The target is a toxin from unclassified Desulfobacteraceae, possibly a single domain of it.

Target sequence: MDETYSDDFIKSLKKFSSIKKRIRNKIDQLTQNPLMGEPSRYDLRGLYSVQVASHFIIIHVYCRICRKKGDDRILCCHDCDVIPDETMRFFDVGSHDVGLQEIDKLKANL

Starting minibinder sequence: HQQQQPLTEEDKKEFKKILRELIEILKELEKQQNSPQVKEALFEAKHLYKKLKKNPNMDLATVRRAVSRLQRAAAHAEKNYERWQSAFGSSQ

Structure prediction before any mutation:
């Protein structure tokens, strides 16, 4: 399975360097069990989340399921047409208490 | 249903040059990382290169789209590797 990372994910990973090893371990779990994430609702529809530490989540998409559900037409991820189905895309990591303004930023940089 | 527009010999020469360059980029990326995406793109680039040598009736628009797709795939893989190194790679 391929793994891809947004610029925002890399920026957040550097910001939260104290949990970097936990994030790496969770990424490895996701690529071995790509359906383990919880579907997001409302403004984040089509995105998935998994808890990595107390109050922290990783926002991601499994491209095979995204395309199967037709969510790729909603998310319109960058370079979607050259990304294989067996790919996990990582968009952000941060506190699950994140405010609505960060949702707009996340959707703008998919 | 677009009307076929066959490749000229000049077109074939140009696309073969681009594909040789892409193949070298993708070979280097394959050495740097174990990526199914890179392996698939490398196979597709080599396959298209062989088809250009053997098939005189290839459609210009089809070849242009395939080469453009491979260029974007390679660029994405390069950027993604740089991001991975920035996040999880060793200090150099």
């Amino acid at each position: 399975m391929d793994e891809t990372y947004s610029d925002d994910f890399i920026k957040s990973l550097k910001k939260f360097s104290s949990i970097k090893k936990r994030i790496r371990n969770k990424i490895d779990q996701l690529t071995q069990n790509p359906l383990m994430g919880e579907p997001s609702r409302y403004d984040l529809r089509g995105l998935y989340s998994v808890q990595v530490a107390s109050h922290f989540i990783i926002i991601h998409v499994y491209c095979r399921i995204c395309r199967k559900k037709g969510d790729d037409r909603i998310l319109c991820c960058h370079d979607c047409d050259v990304i294989p189905d067996e790919t996990m895309r990582f968009f952000d990591v941060g506190s699950h208490d994140v405010g609505l303004q960060e949702i707009d930023k996340l959707k703008a940089n998919l | 249903h677009q009307q076929q527009q066959p490749l000229t010999e000049e077109d074939k020469k140009e696309f073969k040059k681009i594909l040789r360059e892409l193949i070298e980029i993708l070979k280097e990326l394959e050495k740097q990382q174990n990526s199914p995406q890179v392996k698939e793109a490398l196979f597709e680039a080599k396959h298209l290169y062989k088809k250009l040598k053997k098939n005189p009736n290839m459609d210009l628009a089809t070849v242009r789209r395939a080469v453009s797709r491979l260029q974007r795939a390679a660029a994405h893989a390069e950027k993604n590797y740089e991001r991975w190194q920035s996040a999880f790679g060793s200090s150099q």

Every structure and every change in binding described here is computed, and none is confirmed by measurement.

In the first trial, does replacing the binder's Ala73 with Phe increase binding, decrease it or leave it unchanged?

Prediction: Binding decreases sharply relative to the parent, meaning the best design so far, here the starting one. Ala73, on helix 3, only grazes the target's Val82, and the Phe variant has no reliably modelled position on the target. There may be too little room here for an aromatic ring. Ala73 stays.

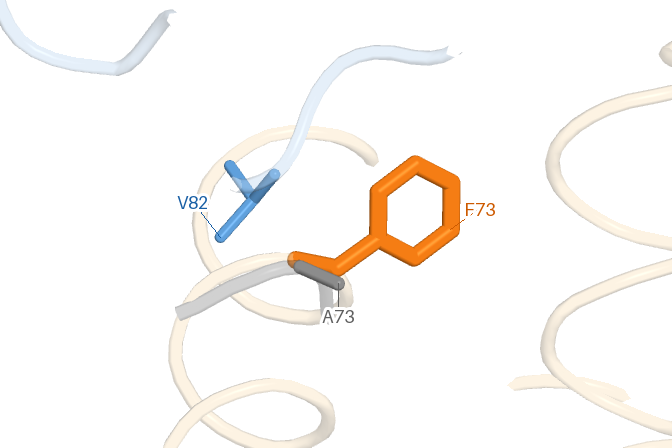
Ala73 to Phe beside the target's Val82, with the old side chain gray, the new one orange and target residues blue. These views use one predicted model apiece and draw its polar contacts as dashes; the text goes by what most predictions agree on, which may be fewer bonds.

Is Phe88 to Leu a replacement we would regret ordering?

Prediction: Probably, as modelled binding gets far worse. Phe88, on helix 3, rests against the target's Leu13, Lys20, Arg24 and Ile27, whereas Leu yields no convincing complex. Both side chains are hydrophobic, so this patch seems to need the size or flat face of a ring as well. The parent is kept.

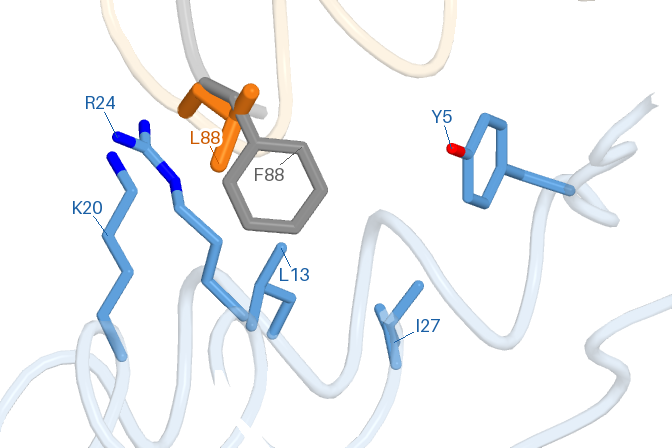
Phe88 to Leu, laid onto the parent's pose, with the target's Tyr5, Leu13, Lys20, Arg24 and Ile27.

Does binding survive Arg72 to Ala together with Phe88 to Leu?

Prediction: No, it is expected to weaken greatly. The parent's Arg72, on helix 3, forms a salt bridge with the target's Asp81 and leans on its Val82. Ala cannot supply that charge, and the variant cannot be placed with confidence. Leu88 is already very damaging alone, however, so this trial does not show what Arg72 is worth. Neither replacement is kept.

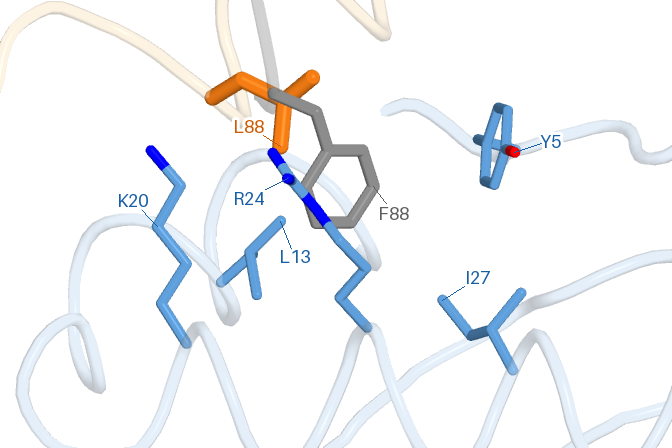
Phe88 to Leu in the double variant, laid onto the parent's pose, near the target's Leu13, Lys20, Arg24 and Ile27.

Could His76 to Asp with Arg83 to Gln cost the binder some of its grip?

Prediction: Yes, the computed grip loosens drastically. On helix 3, His76 lies against the target's Thr4, Asp79 and Ile83. The binder's Arg83 hydrogen-bonds to the backbone of target Tyr5, pairs with Asp7 and touches Ile10. The variant has no trustworthy pose, but adding a negative charge and removing a positive one plausibly suits this acidic surface poorly. The blame cannot be divided, and both are dropped.

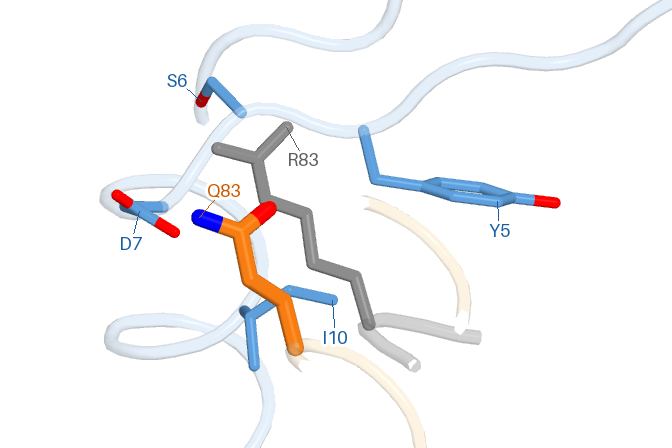
Arg83 to Gln, laid onto the parent's pose, with the target's Tyr5, Ser6, Asp7 and Ile10.

How should a variant with Arg69 to Tyr and Ala87 to Pro rank against the parent?

Prediction: Far below it. Arg69 just brushes the target's Asp81 and Val82, while the backbone of Ala87 hydrogen-bonds to the target's Lys20. No dependable binding arrangement emerges for the variant. Proline may distort helix 3, which carries both positions, though losing a positive charge near Asp81 could also matter. The parent stands.

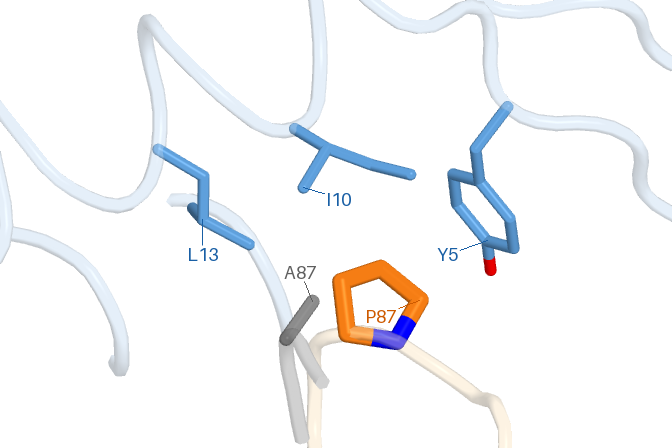
Ala87 to Pro with the target's Tyr5, Ile10 and Leu13.

Would Ala87 to Arg alone compromise the binder's hold?

Prediction: Yes, the modelled hold suffers severely. Arg could in principle keep Ala's backbone hydrogen bond to the target's Lys20, yet no credible complex is found. A long, positive side chain may be crowded here or repelled by the target's nearby lysines. Ala87 is retained.

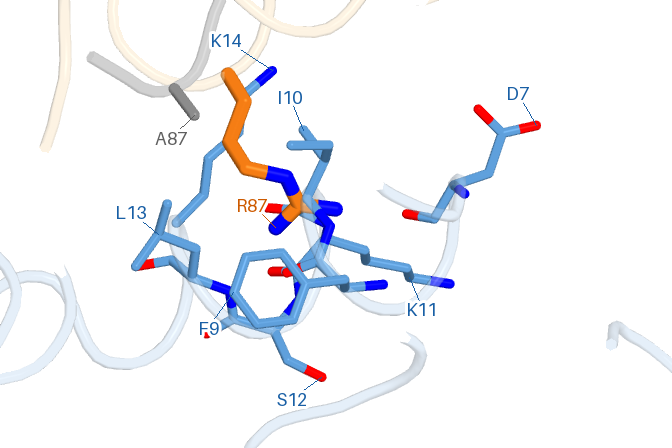
Ala87 to Arg, laid onto the parent's pose, with target residues including Ile10, Lys11, Leu13 and Lys14.

With Ser86 to Glu and Phe88 to Trp, is binding increased, decreased or unchanged?

Prediction: Increased. On helix 3, Ser86's hydrogen bond to the target's Lys14 gives way to a salt bridge, and Glu86 also lies against that lysine and the target's Ile10. Trp88 keeps the contacts of Phe, extends to the target's Tyr5 and Phe9, and hydrogen-bonds to Tyr5. Its larger ring, which carries an NH donor, appears to fill the patch more fully.

Elsewhere, the binder's Arg69 gains a hydrogen bond to the backbone of target Asp81, and Ala73 settles against target Val82. This trial alone cannot apportion the credit. Both replacements enter the new parent.

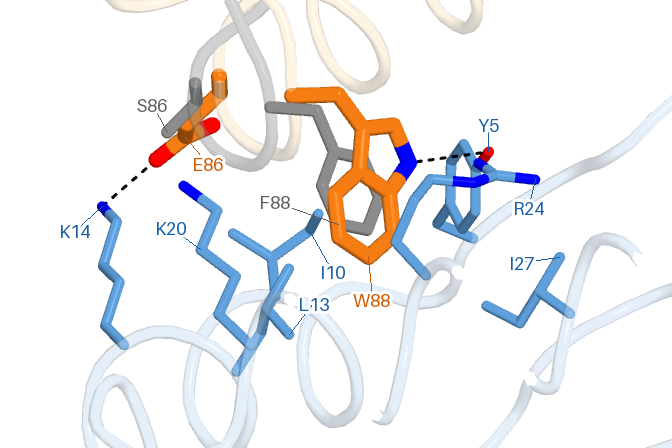
Phe88 to Trp and Ser86 to Glu with target residues including Tyr5, Ile10, Leu13, Lys14 and Ile27.

Would we regret ordering Pro36 to Gln?

Prediction: No, computed binding improves. Pro36, on helix 2, simply rests on the target's Asp2. Gln36 hydrogen-bonds to Asp2 through its backbone and reaches the target's Pro84. Proline lacks a backbone NH, so restoring one may matter more than the Gln side chain does. The binder's Glu40 also meets Pro84, while Arg72 slips off target Val82. Gln36 is carried forward.

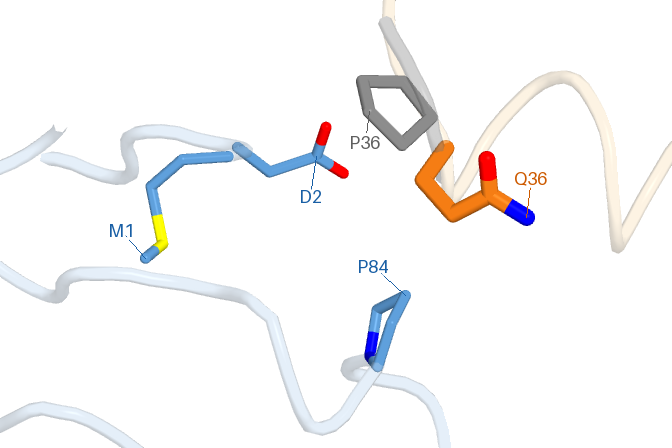
Pro36 to Gln with the target's Met1, Asp2 and Pro84.

Does binding survive Glu30 to Leu intact?

Prediction: Yes, it is expected to stay about the same. Position 30 is on helix 1, and neither side chain makes lasting contact with the target, which probably explains why losing the charge matters little. The parent keeps Glu30.

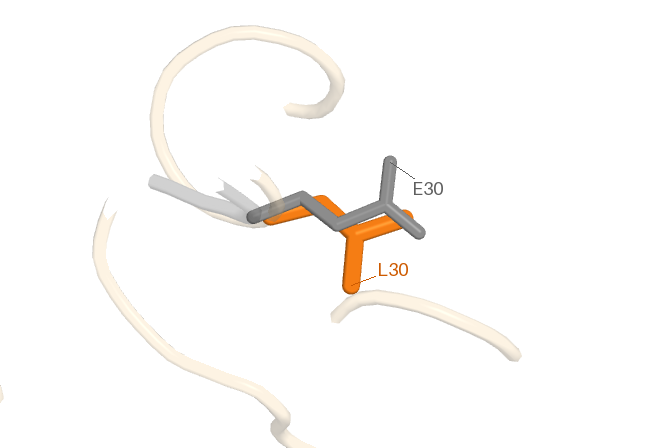
Glu30 to Leu, with no target residue close enough to draw.

Could Ala87 to Asn with Trp88 to Tyr loosen the grip?

Prediction: Yes, the modelled grip is weaker. Asn87 keeps the backbone bond to the target's Lys20 and adds contact with its Leu13. Tyr88 still covers target Leu13, Lys20 and Arg24, but loses Phe9, Ile27 and the hydrogen bond to Tyr5. The binder's Glu86 also stops nestling against target Ile10 and Lys14.

Gains elsewhere, from binder Gln37 and Arg72 to target Val82 and from binder Lys79 to target Asp7, do not compensate. The smaller ring is a plausible cause, but Asn87 may contribute. Neither is kept.

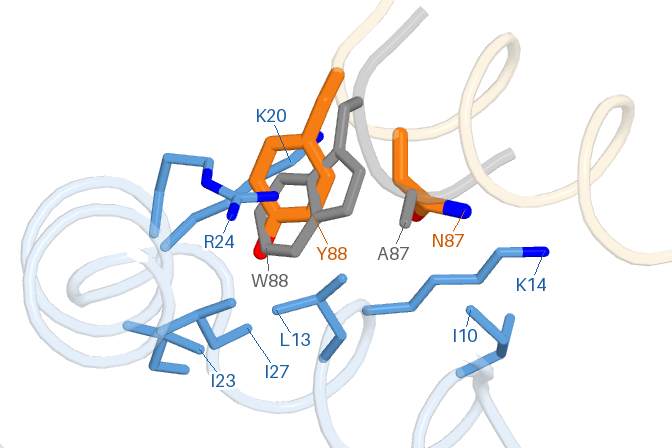
Trp88 to Tyr and Ala87 to Asn with target residues including Leu13, Lys20, Arg24 and Ile27.

Where does Ser35 to Gly with Glu86 to Asp rank against the parent?

Prediction: About level. Ser35, in a loop, hydrogen-bonds to the target's Asp2, which Gly hardly reaches. Asp86 keeps the salt bridge to target Lys14 and the contact with Ile10, though it no longer lies along the lysine. The binder's Gln37 gains a hydrogen bond to the backbone of target Val82, perhaps offsetting these losses. The parent is unchanged.

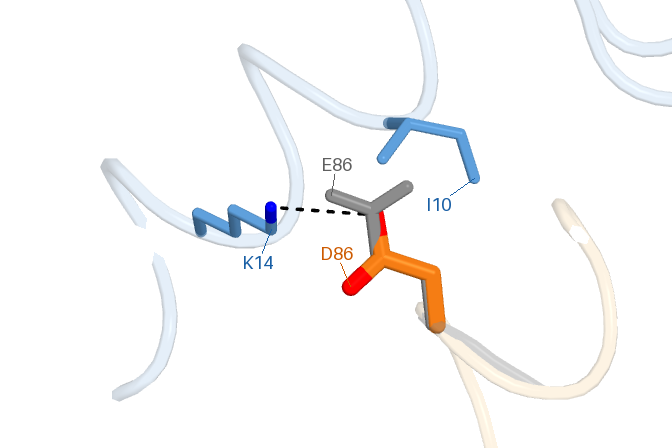
Glu86 to Asp with the target's Ile10 and Lys14.

Would Gln37 to Leu with Glu40 to Asn compromise the hold?

Prediction: Unlikely; the hold is expected to tighten. Both positions are on helix 2. Leu37 keeps the backbone bond to the target's Asp2 and spreads across its Val82, Ile83 and Pro84, of which Gln covers only Pro84. Asn40 largely withdraws from that proline, and the binder's His76 trades its packing against target Thr4 and Asp79 for a hydrogen bond to Asp79. Leu on a nonpolar stretch is an appealing explanation, though it is not tested alone. Both replacements join the parent.

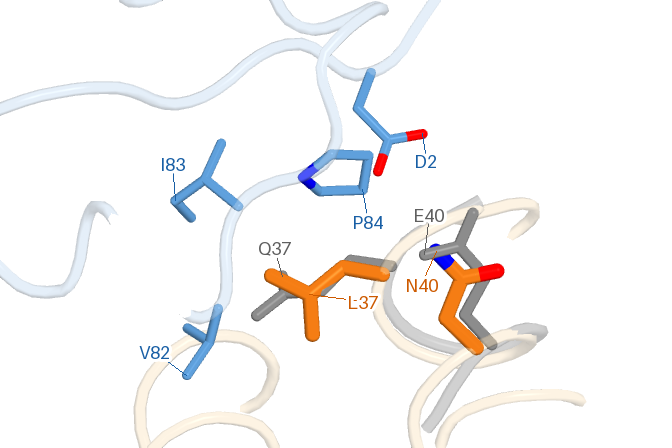
Gln37 to Leu and Glu40 to Asn with the target's Asp2, Val82, Ile83 and Pro84.

Does Thr8 to Ser raise binding, lower it or leave it unchanged?

Prediction: Essentially unchanged. This loop position near the binder's N-terminus has no persistent contact with the target before or after, and the replacement removes only a methyl group. Thr8 remains.

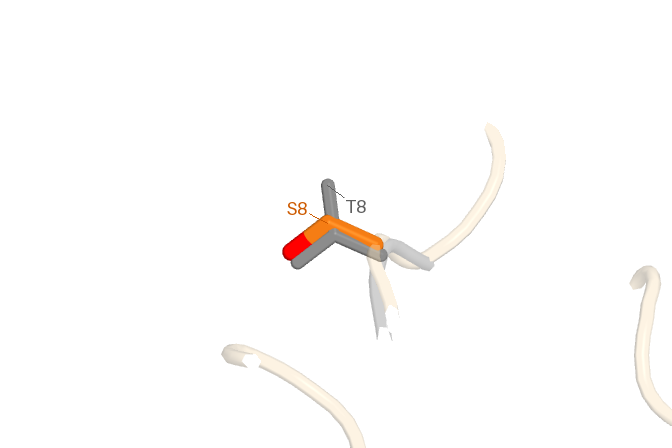
Thr8 to Ser, with no target residue near enough to show.

Is returning Glu86 to Ser something we would regret?

Prediction: Not really, since computed binding is about the same. The salt bridge to the target's Lys14 reverts to a hydrogen bond, and close contact with its Ile10 goes. This suggests that Trp88 supplies most of the gain from their joint trial, although the parent has changed since. Glu86 stays.

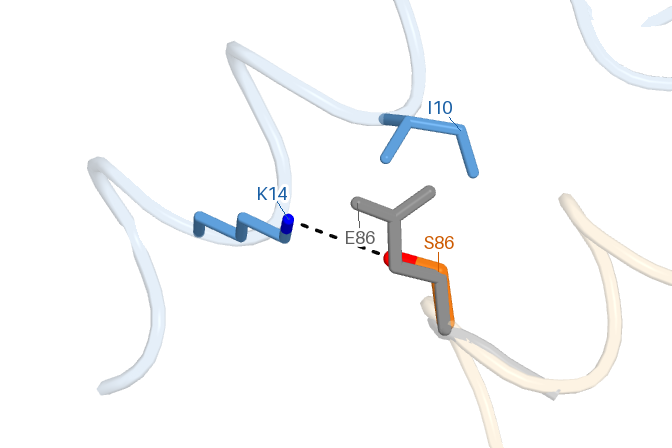
Glu86 to Ser with the target's Ile10 and Lys14.

Does binding come through the binder's Lys13 to Arg and Gln71 to Leu intact?

Prediction: Yes, with little expected change. Neither position engages the target steadily, with old or new side chains. Position 13 is on helix 1, and position 71 is on helix 3, so even a helix central to the interface has tolerant sites. Neither replacement is adopted.

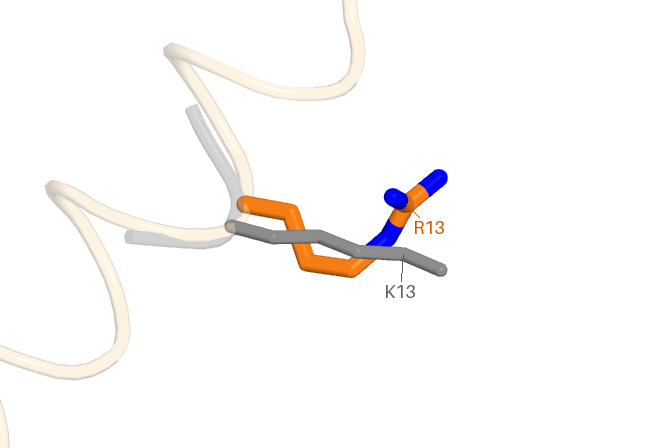
Lys13 to Arg, with no target residue close enough to appear.

Could Leu37 to Met cost the binder any grip?

Prediction: No, the modelled grip stays much as before. Met keeps the backbone bond to the target's Asp2 and the contacts with its Val82 and Pro84, but loses Ile83. The binder's His76 regains packing against target Asp79. Either hydrophobic side chain seems to serve, and Leu37 is kept.

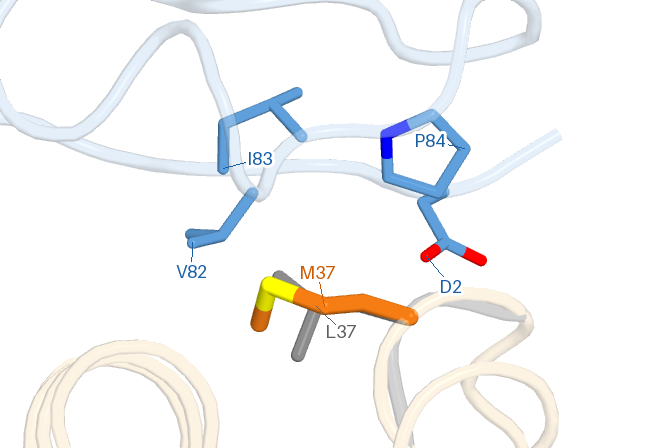
Leu37 to Met with the target's Asp2, Val82, Ile83 and Pro84.

The best design overall carries Pro36 to Gln, Gln37 to Leu, Glu40 to Asn, Ser86 to Glu and Phe88 to Trp. It is predicted to bind far better than the start, with a confidently modelled interface.

Final sequence: HQQQQPLTEEDKKEFKKILRELIEILKELEKQQNSQLVKNALFEAKHLYKKLKKNPNMDLATVRRAVSRLQRAAAHAEKNYERWQEAWGSSQ

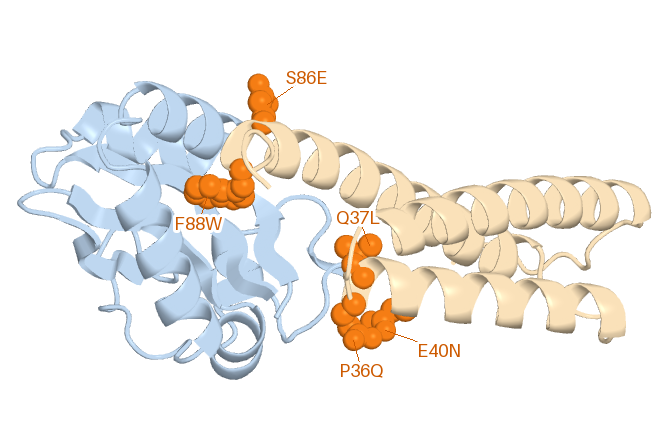
The whole final complex, with the target pale blue, the binder pale orange and side chains that differ from the start as orange spheres.

What, then, does this target want from a binder? The predictions favor a large aromatic residue at binder position 88, preferably Trp, which covers the target's Leu13, Lys20, Arg24 and Ile27 and hydrogen-bonds to its Tyr5. On helix 2, they favor a backbone free to bond with target Asp2, as with Gln36, and Leu or Met at 37, tried only alongside Asn40, against target Val82 and Pro84.

Helix 3 carries most of the remaining modelled interface. Its Arg69, Arg72 and His76 meet the target's acidic Asp79 and Asp81 region, and its Arg83 pairs with target Asp7. Binder Asn80 bonds to the backbone of target Glu3 and Tyr5, and binder Trp84 rests on that tyrosine. None of these is tested alone. Position 86 accepts Glu, Asp or Ser as a partner for target Lys14.

The predictions favor keeping Ala at 73 and 87, and avoiding Phe at 73, Arg at 87 and Leu at 88. Pro or Asn at 87, Tyr at 88 and replacements that make the contact face of helix 3 less positive near the target's aspartates also warrant caution, though that evidence comes only from paired replacements.